Fitting an antibody Fv to a plant SUMO

An aspartate, set in a loop and ringed by antibody residues, is the most distinctive feature of this site on small ubiquitin-related modifier (SUMO) from flowering plants. Every structure and outcome here is a computed prediction, and none comes from an assay.

Target sequence: MSGIPNSEQEETKPSTDQLVHINLKVKDQNQNEVFFRIKRNTQLKKLMTAYCDRQSVDPNTIVFLFDGRRLKETQTPEELDMEDGDEIDAMLHQTGGSTI

Starting Fv: VH: EVQLVESGAEVKKPGSSVKVSCKASGGSFGSYAISWVRQAPGQGLEWMGGILIRLGTANYAQKFQGRVTITADRSTSTVYMELSGLRSEDTAVYYCARRRYKISGAALGLWGRGTLVTVSS VL: QSVLTQPPSASGTPGQRVTISCSGSSSNFYYLRVYWYQQLPGTAPKLLIYRNDERPSGVPDRFSGSKSGTSASLAISGLRSEDEADYYCATNDFDSPDIVFGGGTKLTVL

A model of the two together, with the target as the first chain:
Amino acid sequence: MSGIPNSEQEETKPSTDQLVHINLKVKDQNQNEVFFRIKRNTQLKKLMTAYCDRQSVDPNTIVFLFDGRRLKETQTPEELDMEDGDEIDAMLHQTGGSTI
Amino acid sequence: EVQLVESGAEVKKPGSSVKVSCKASGGSFGSYAISWVRQAPGQGLEWMGGILIRLGTANYAQKFQGRVTITADRSTSTVYMELSGLRSEDTAVYYCARRRYKISGAALGLWGRGTLVTVSS
Amino acid sequence: QSVLTQPPSASGTPGQRVTISCSGSSSNFYYLRVYWYQQLPGTAPKLLIYRNDERPSGVPDRFSGSKSGTSASLAISGLRSEDEADYYCATNDFDSPDIVFGGGTKLTVL
Repeated sequence: MSGIPNSEQEETKPSTDQLVHINLKVKDQNQNEVFFRIKRNTQLKKLMTAYCDRQSVDPNTIVFLFDGRRLKETQTPEELDMEDGDEIDAMLHQTGGSTI
Repeated sequence: EVQLVESGAEVKKPGSSVKVSCKASGGSFGSYAISWVRQAPGQGLEWMGGILIRLGTANYAQKFQGRVTITADRSTSTVYMELSGLRSEDTAVYYCARRRYKISGAALGLWGRGTLVTVSS
Repeated sequence: QSVLTQPPSASGTPGQRVTISCSGSSSNFYYLRVYWYQQLPGTAPKLLIYRNDERPSGVPDRFSGSKSGTSASLAISGLRSEDEADYYCATNDFDSPDIVFGGGTKLTVL
């Protein structure tokens, strides 16, 4: 069987960068939301650092959680199978002792 | 309509292996995570392990590490759980369960009917 | 990894409110989200409550969940005879994709 005839219209394909980015929402205990767009293969340290800088908080006072599971700086959205629009919780350490 | 269809009941001898299948119908197979949960007669639910289908990455409860293997076949939309070195204590109903779309964590929103595996002494 | 402790049994009469508790053995329980499952006799478990207090569509609002930093509760108001079942709480593990189930509570409707 011969191959299926196909269109000559391939010049408008989306870029690979559009296929590799993910939008993530970070929500704190007061329901404040901050949005980040990062590559799926980028370590979450980049997001965590940017969040703490934007919110003017000490990174050592924040636990980042994905549905109750602690996120580590070296993990990537890809290895955690995160999807576009997924939420990350930013919570104060229960035993940290700092105040906001 | 999305369903998880498990393979039929099995009777096994001690020391053998069992491989239970879980076929998903409907929806996007690759965007789900499948867990295996067992329940011995009169006992509670026990998580055995799971697989992230898109990545092919499996994780196992420590109790079953070294005895359980979970795999996925995307061409048939089927996940398999193989348990080796069977003992009478492995007699149980084996459920496959899927995380509901867009819900993560411990939210197993869709369950198979369960597969009874009996290990005769 | 934490252990989830539930009372082994609970009972009530039709129309009453009953609660089933779930407590974690680890201080990490503060960060975890609790899920509740109903298992009717001879059937597979059914997700009843997710993320502490949310109901999937099709679950009546007489089922509700709550959580504090040390424990969680499932409440059933307007108790009906068909609510007689085993109830399990569950969480994810704090540091892994593992799921932890409580030991289960057998609810008897008198």

Numbering runs sequentially along each chain. Antibody residues and swaps are marked heavy-chain or light-chain, and unmarked residues are the target's.

The aspartate is Asp67. At the start it meets heavy-chain Ser104 and Gly105 and light-chain Arg33, Tyr35 and Arg51. Nearby, light-chain CDR-L1 lies over Val63, Leu65 and Met91, while heavy-chain CDR-H2 reaches Glu78, Glu79 and Asp81. Each candidate is built on the incumbent, the best design so far, and ranked against it. Swaps carry forward only when their candidate takes over.

1. What do light-chain p.Tyr30Gln and p.Tyr31Trp do together in CDR-L1? Result: The candidate ranks far lower. Light-chain Tyr30 hydrogen-bonds to Gln29 and rests against Met91 and Gln94, whereas the glutamine finds no lasting partner. The tryptophan keeps Leu65 and Met91 but gives up Val63 and Gln94, including a backbone hydrogen bond. The Fv repositions, and the blame cannot be divided between the swaps.

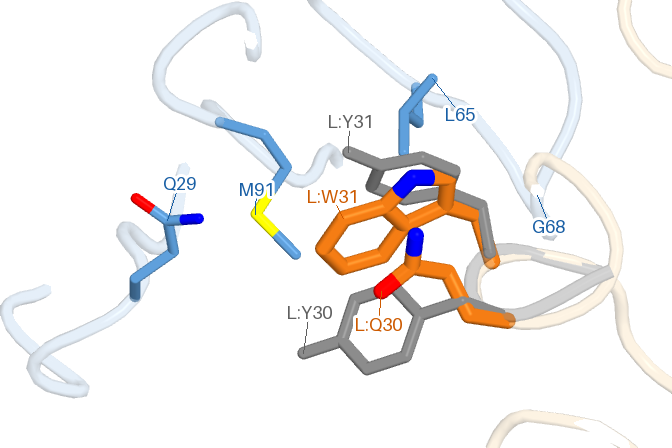
Light-chain p.Tyr30Gln and p.Tyr31Trp near Gln29, Leu65 and Met91, with the old binder overlaid on the new pose, old side chains gray, new ones orange and target residues blue. In every panel, a dashed line is a polar contact in that particular model; the discussion ignores those that don't recur across predictions.

2. How does heavy-chain p.Gly105Val fare with light-chain p.Arg33His? Result: This pair ranks lower. The CDR-H3 glycine's backbone hydrogen bond to Asp67 disappears, as do the CDR-L1 arginine's salt bridges to Asp67 and Asp89. The Fv moves, and light-chain Arg51 also loses its bridge to Asp67, although heavy-chain Arg99 gains one. Either the branched valine or the shorter, mostly neutral histidine could be responsible.

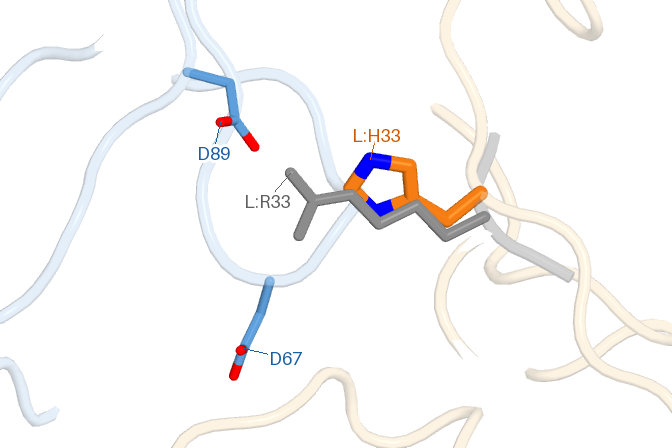
Light-chain p.Arg33His beside Asp67 and Asp89.

3. What comes of heavy-chain p.Ala33Arg plus light-chain p.Ser57Met? Result: The candidate ranks higher and becomes the incumbent. In CDR-H1, where alanine had no regular partner, the arginine makes a backbone hydrogen bond to Asp81, though it sits near the similarly charged Arg69. Light-chain position 57, in CDR-L2, holds no contact before or after. Heavy-chain Arg99 gains a salt bridge to Asp86, while heavy-chain Arg54 loses its bridge to Asp81 and light-chain Arg33 its bridge to Asp67. The new arginine seems the likelier contributor, but neither swap is tested alone.

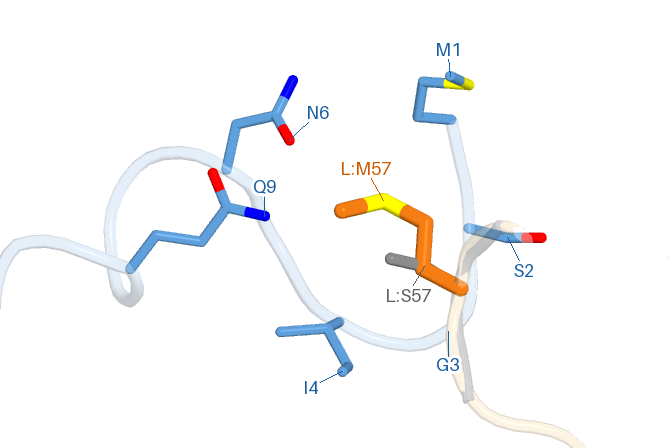
Light-chain p.Ser57Met with Ser2, Ile4, Asn6 and Gln9, the old binder overlaid on the new pose.

4. What about heavy-chain p.Ala106Ser with light-chain p.Pro97Val? Result: The ranking is essentially unchanged. The CDR-H3 serine keeps alanine's backbone bond to Asp67 and adds a side-chain bond, but heavy-chain Ser104 and Gly105 lose theirs to that aspartate. In CDR-L3, valine leans on Arg69 as proline does. The bonding around Asp67 appears to be redistributed without gain.

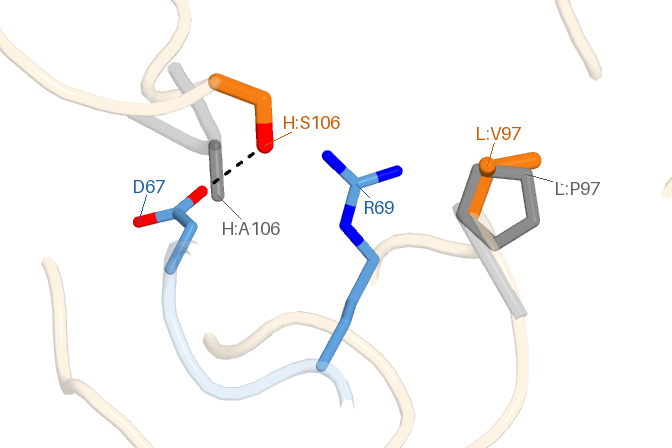
Heavy-chain p.Ala106Ser and light-chain p.Pro97Val with Asp67 and Arg69.

5. What follows from light-chain p.Tyr31Phe alone? Result: It ranks lower. The ring still covers Val63, Leu65 and Met91, but without the hydroxyl it no longer touches Gln94 or bonds to its backbone. Neighboring light-chain Tyr30 and Leu32 lose contacts with Leu92 and Gly68, respectively. The hydroxyl probably helps fasten this loop at the edge of the hydrophobic patch.

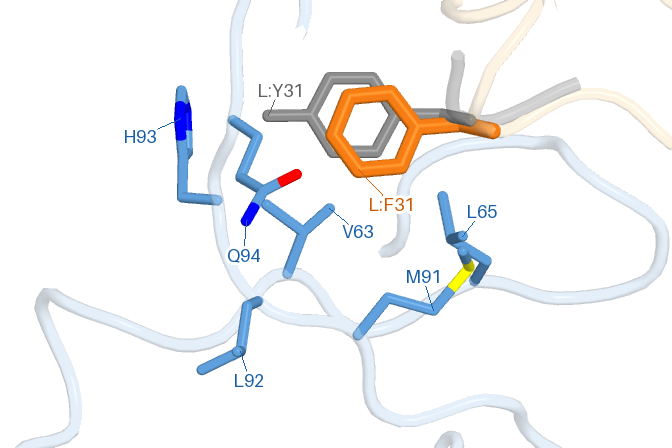
Light-chain p.Tyr31Phe among Val63, Leu65, Met91 and Gln94.

6. Where does light-chain p.Tyr31Val land? Result: Valine ranks lower than tyrosine. It touches Leu65 and Met91 but not Val63 or Gln94. The Fv settles differently, and light-chain Tyr30 lets go of Gln29, Met91 and Leu92, while heavy-chain Lys102 gains a salt bridge to Glu11. A short hydrophobic side chain seems unable to span the patch.

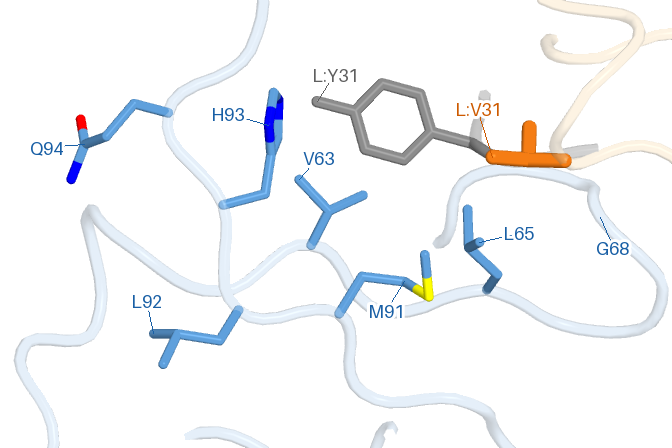
Light-chain p.Tyr31Val with Val63, Leu65, Met91 and Gln94.

7. What happens with heavy-chain p.Ser31Thr and p.Gly105Ala? Result: The candidate ranks about level with the incumbent. In CDR-H1, serine's hydrogen bond to Lys13 gives way to a glancing contact between threonine and Asp81. The alanine preserves the backbone bond to Asp67 and adds contact with Phe66, so a methyl group evidently fits. New contacts form with Glu83 too, without any net benefit.

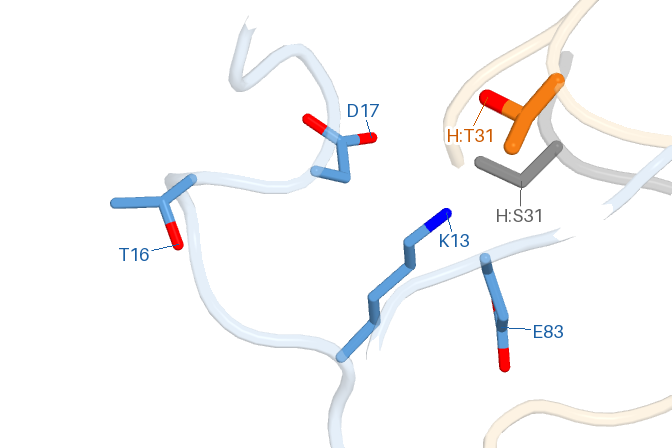
Heavy-chain p.Ser31Thr near Lys13, Asp17 and Glu83.

8. How does heavy-chain p.Tyr32Arg compare? Result: It ranks higher, and the swap joins the incumbent. The CDR-H1 tyrosine only grazes Lys13, Asp81 and Glu83, whereas the arginine lies against Glu83. Heavy-chain Tyr101 gains a backbone bond to Glu11, and heavy-chain Ser31 loses its bond to Lys13. A long, positive side chain plausibly suits this acidic loop, although it forms no salt bridge in this model.

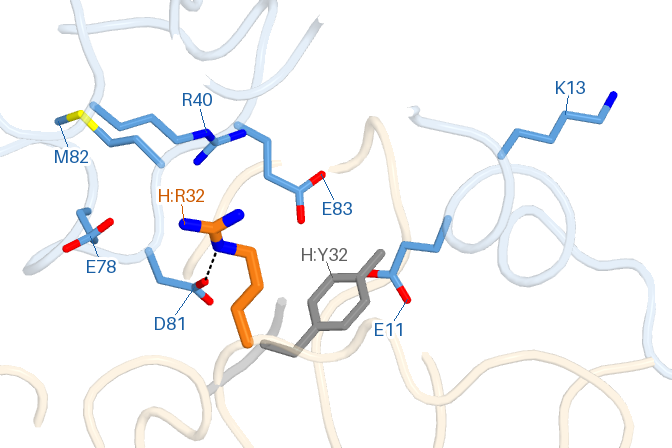
Heavy-chain p.Tyr32Arg with Lys13, Asp81 and Glu83.

9. What does heavy-chain p.Arg32Leu do at the same position? Result: Leucine ranks far lower. It has no persistent contact to replace the one with Glu83. The Fv reorients, and heavy-chain Leu52 and Leu55 come away from Glu79 and Glu78, despite new salt bridges from heavy-chain Arg54 to Asp17 and Asp81. The position appears to need reach, charge or both.

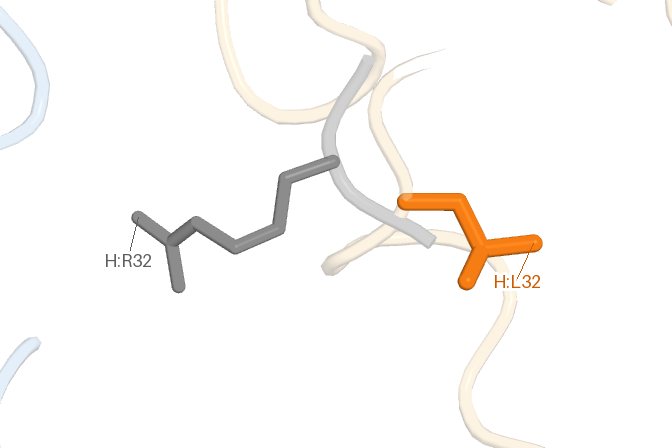
Heavy-chain p.Arg32Leu, the old binder overlaid on the new pose, with no target residue close enough to draw.

10. What is the effect of light-chain p.Tyr31Gly? Result: This candidate ranks far lower. Glycine merely brushes Leu65, Gly68 and Met91, leaving neither tyrosine's broad hydrophobic contact nor its bond to Gln94. As the Fv moves, light-chain Tyr30 loses Gln29 and heavy-chain Arg32 loses Glu83. Together with phenylalanine and valine, this suggests that both side-chain bulk and the hydroxyl contribute.

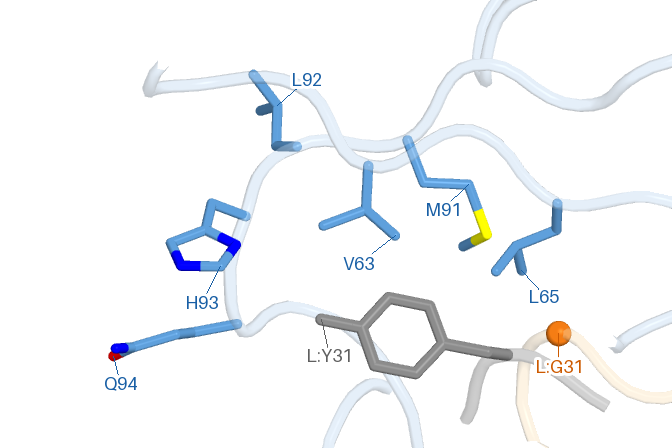
Light-chain p.Tyr31Gly with Val63, Leu65, Met91 and Gln94.

11. How does light-chain p.Arg33Lys perform? Result: The two designs rank about equally. Like arginine, lysine lies against Asp67 and forms a salt bridge with Asp89. The Fv adjusts and some heavy-chain contacts with Glu8 and Glu11 drop away at no evident cost. Either long, positive side chain seems to serve.

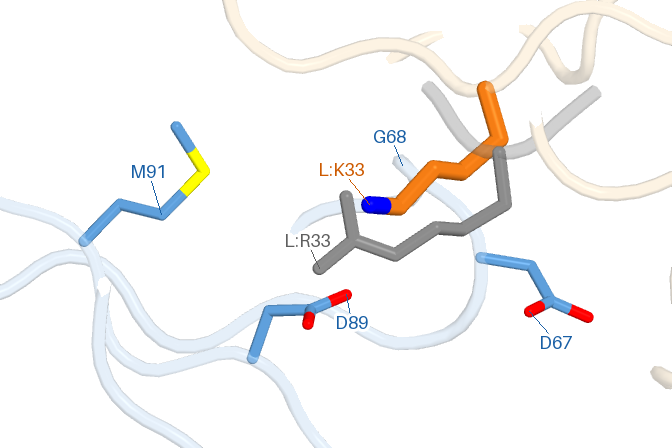
Light-chain p.Arg33Lys beside Asp67 and Asp89.

12. What happens with light-chain p.Arg51Gln in CDR-L2? Result: The candidate ranks far lower. The arginine forms salt bridges with Asp67, Glu87 and Asp89, while neutral glutamine keeps no stable contact. The Fv is displaced, and heavy-chain Leu52 and Leu55 leave Glu79 and Glu78. Positive charge reaching into this cluster of carboxylates probably anchors the whole arrangement.

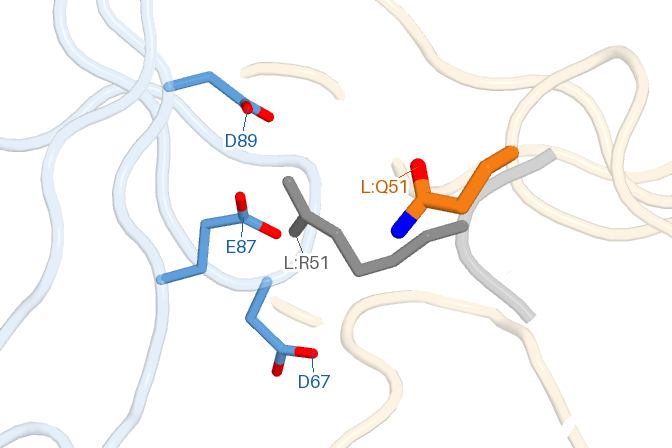
Light-chain p.Arg51Gln with Asp67, Glu87 and Asp89.

13. What does heavy-chain p.Ser104Gly do in CDR-H3? Result: The rank hardly moves. Serine's hydrogen bond to Asp67 dwindles to a faint touch, and the Fv shifts somewhat. That bond looks dispensable, perhaps because the aspartate has other partners.

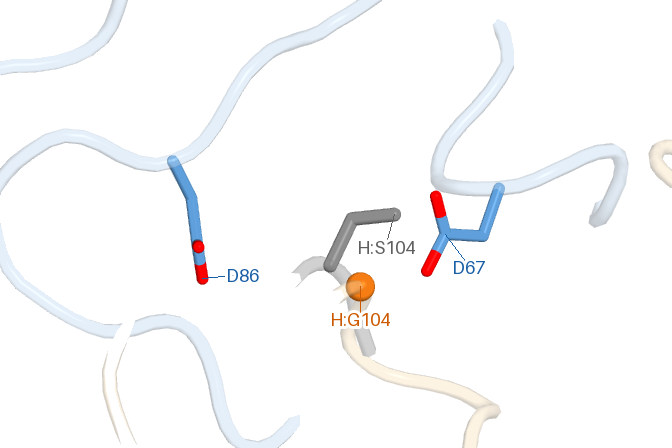
Heavy-chain p.Ser104Gly near Asp67 and Asp86.

14. How do heavy-chain p.Gly27Ala and p.Tyr101Phe fare together? Result: They rank on a par with the incumbent. Neither residue at the CDR-H1 position engages the target. In CDR-H3, phenylalanine stays against Glu11 but lacks tyrosine's backbone bond to it and its contact with Pro14. The Fv moves, and heavy-chain Ser104 releases Asp67. These contacts with the target's N-terminal stretch appear to count for little.

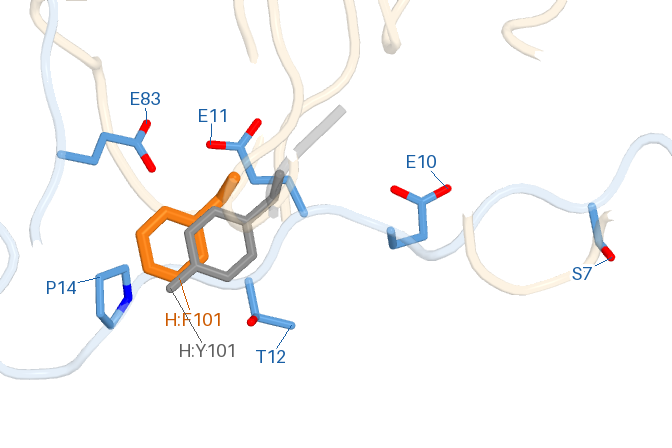
Heavy-chain p.Tyr101Phe near Glu10, Glu11 and Pro14.

15. What comes of heavy-chain p.Gly105Ser? Result: Serine ranks higher and is carried into the incumbent. Its side chain hydrogen-bonds to Asp67, replacing glycine's backbone bond. Heavy-chain Ser104 turns from Asp67 to the backbone of Gly85, heavy-chain Ala106 meets Phe66, and light-chain Asn92 bonds to the Asp67 backbone. A small hydrogen-bond donor seems well matched here, since the earlier paired swaps involving alanine and valine bring no gain.

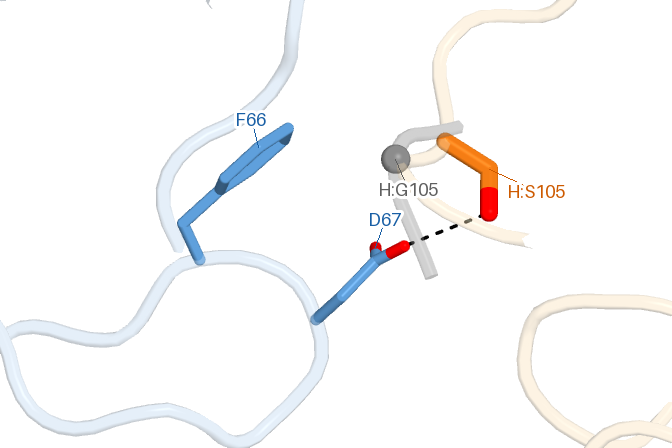
Heavy-chain p.Gly105Ser beside Phe66 and Asp67.

16. How does heavy-chain p.Arg32Leu fare on this incumbent? Result: Again it ranks far lower. The arginine now forms salt bridges with Asp81 and Glu83, and leucine replaces them with nothing durable. The Fv repositions, with heavy-chain Arg33 and Arg99 no longer resting on Asp81 and Glu83. The repeated outcome strengthens the inference that this acidic loop favors a positive partner.

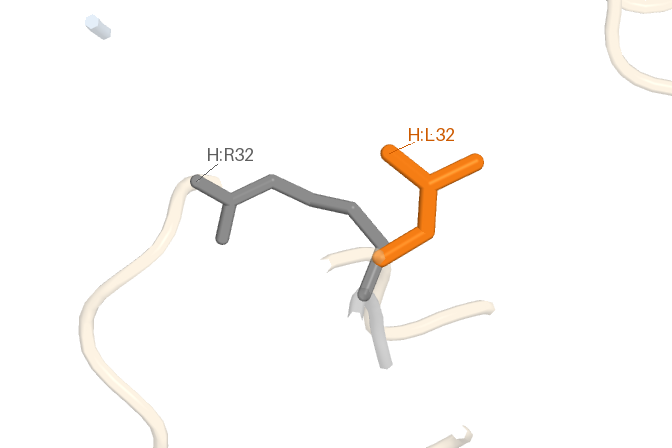
Heavy-chain p.Arg32Leu, with the old binder superimposed on the new pose and no target residue near enough to show.

17. What does heavy-chain p.Arg99Tyr do in CDR-H3? Result: Tyrosine ranks far lower. The arginine bonds to the Asp81 backbone, lies along Glu83 and forms a salt bridge with Asp86, whereas the ring only skims Glu83. The Fv sits differently and loses contacts with Glu79 and Gly85. A rigid, neutral ring probably cannot follow this loop as a flexible, charged chain does.

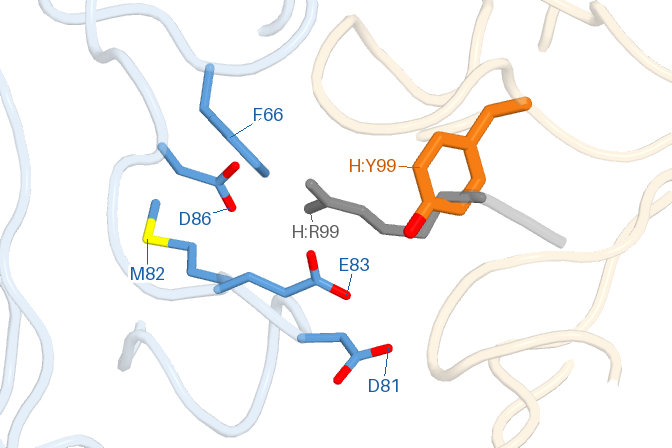
Heavy-chain p.Arg99Tyr with Asp81, Glu83 and Asp86.

18. What about light-chain p.Pro97Phe in CDR-L3? Result: There is no clear change in rank. Phenylalanine keeps proline's contact with Arg69 and extends to Leu80, while light-chain Asn92 and Ser96 gain hydrogen bonds to Arg69. The contacts do not explain why these additions bring no benefit.

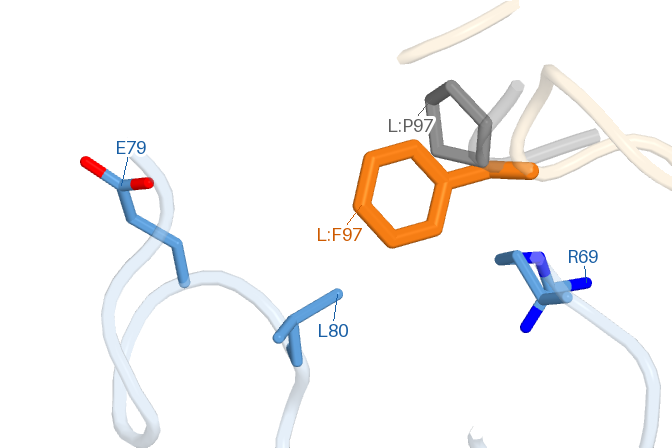
Light-chain p.Pro97Phe near Arg69, Glu79 and Leu80.

Which design is best overall? Candidate 15, which carries heavy-chain p.Tyr32Arg, p.Ala33Arg and p.Gly105Ser and light-chain p.Ser57Met. It ranks far higher than the start, and its interface is predicted with confidence.

Final Fv: VH: EVQLVESGAEVKKPGSSVKVSCKASGGSFGSRRISWVRQAPGQGLEWMGGILIRLGTANYAQKFQGRVTITADRSTSTVYMELSGLRSEDTAVYYCARRRYKISSAALGLWGRGTLVTVSS VL: QSVLTQPPSASGTPGQRVTISCSGSSSNFYYLRVYWYQQLPGTAPKLLIYRNDERPMGVPDRFSGSKSGTSASLAISGLRSEDEADYYCATNDFDSPDIVFGGGTKLTVL

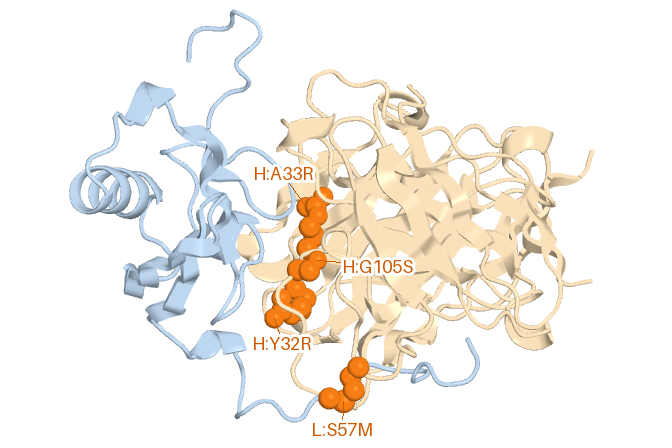
The final complex, with the target pale blue, the binder pale orange and side chains that differ from the start as orange spheres.

What does this target want from a binder? The predictions favor long, positive side chains facing two acidic areas. Light-chain Arg51 serves Asp67, Glu87 and Asp89, supported by arginine or lysine at light-chain position 33. Heavy-chain Arg32 and Arg99 serve Asp81, Glu83 and Asp86. Heavy-chain Arg33 also touches Asp81, though its own contribution is not isolated.

The predictions also favor a small hydrogen-bond donor, serine, at heavy-chain position 105 beside Asp67. At light-chain position 31 they favor tyrosine, whose ring covers Val63, Leu65 and Met91 and whose hydroxyl reaches the Gln94 backbone. Light-chain Tyr30 and Phe94 and heavy-chain Leu52 and Leu55 add further contacts, but none is tested alone.

The changes to avoid, on these predictions, are neutral replacements for light-chain Arg51 or heavy-chain Arg32 and Arg99, and shrinking light-chain Tyr31 or removing its hydroxyl. Light-chain position 97 and heavy-chain positions 101, 104 and 106 tolerate the swaps tried, and extra contacts alone do not ensure stronger predicted binding.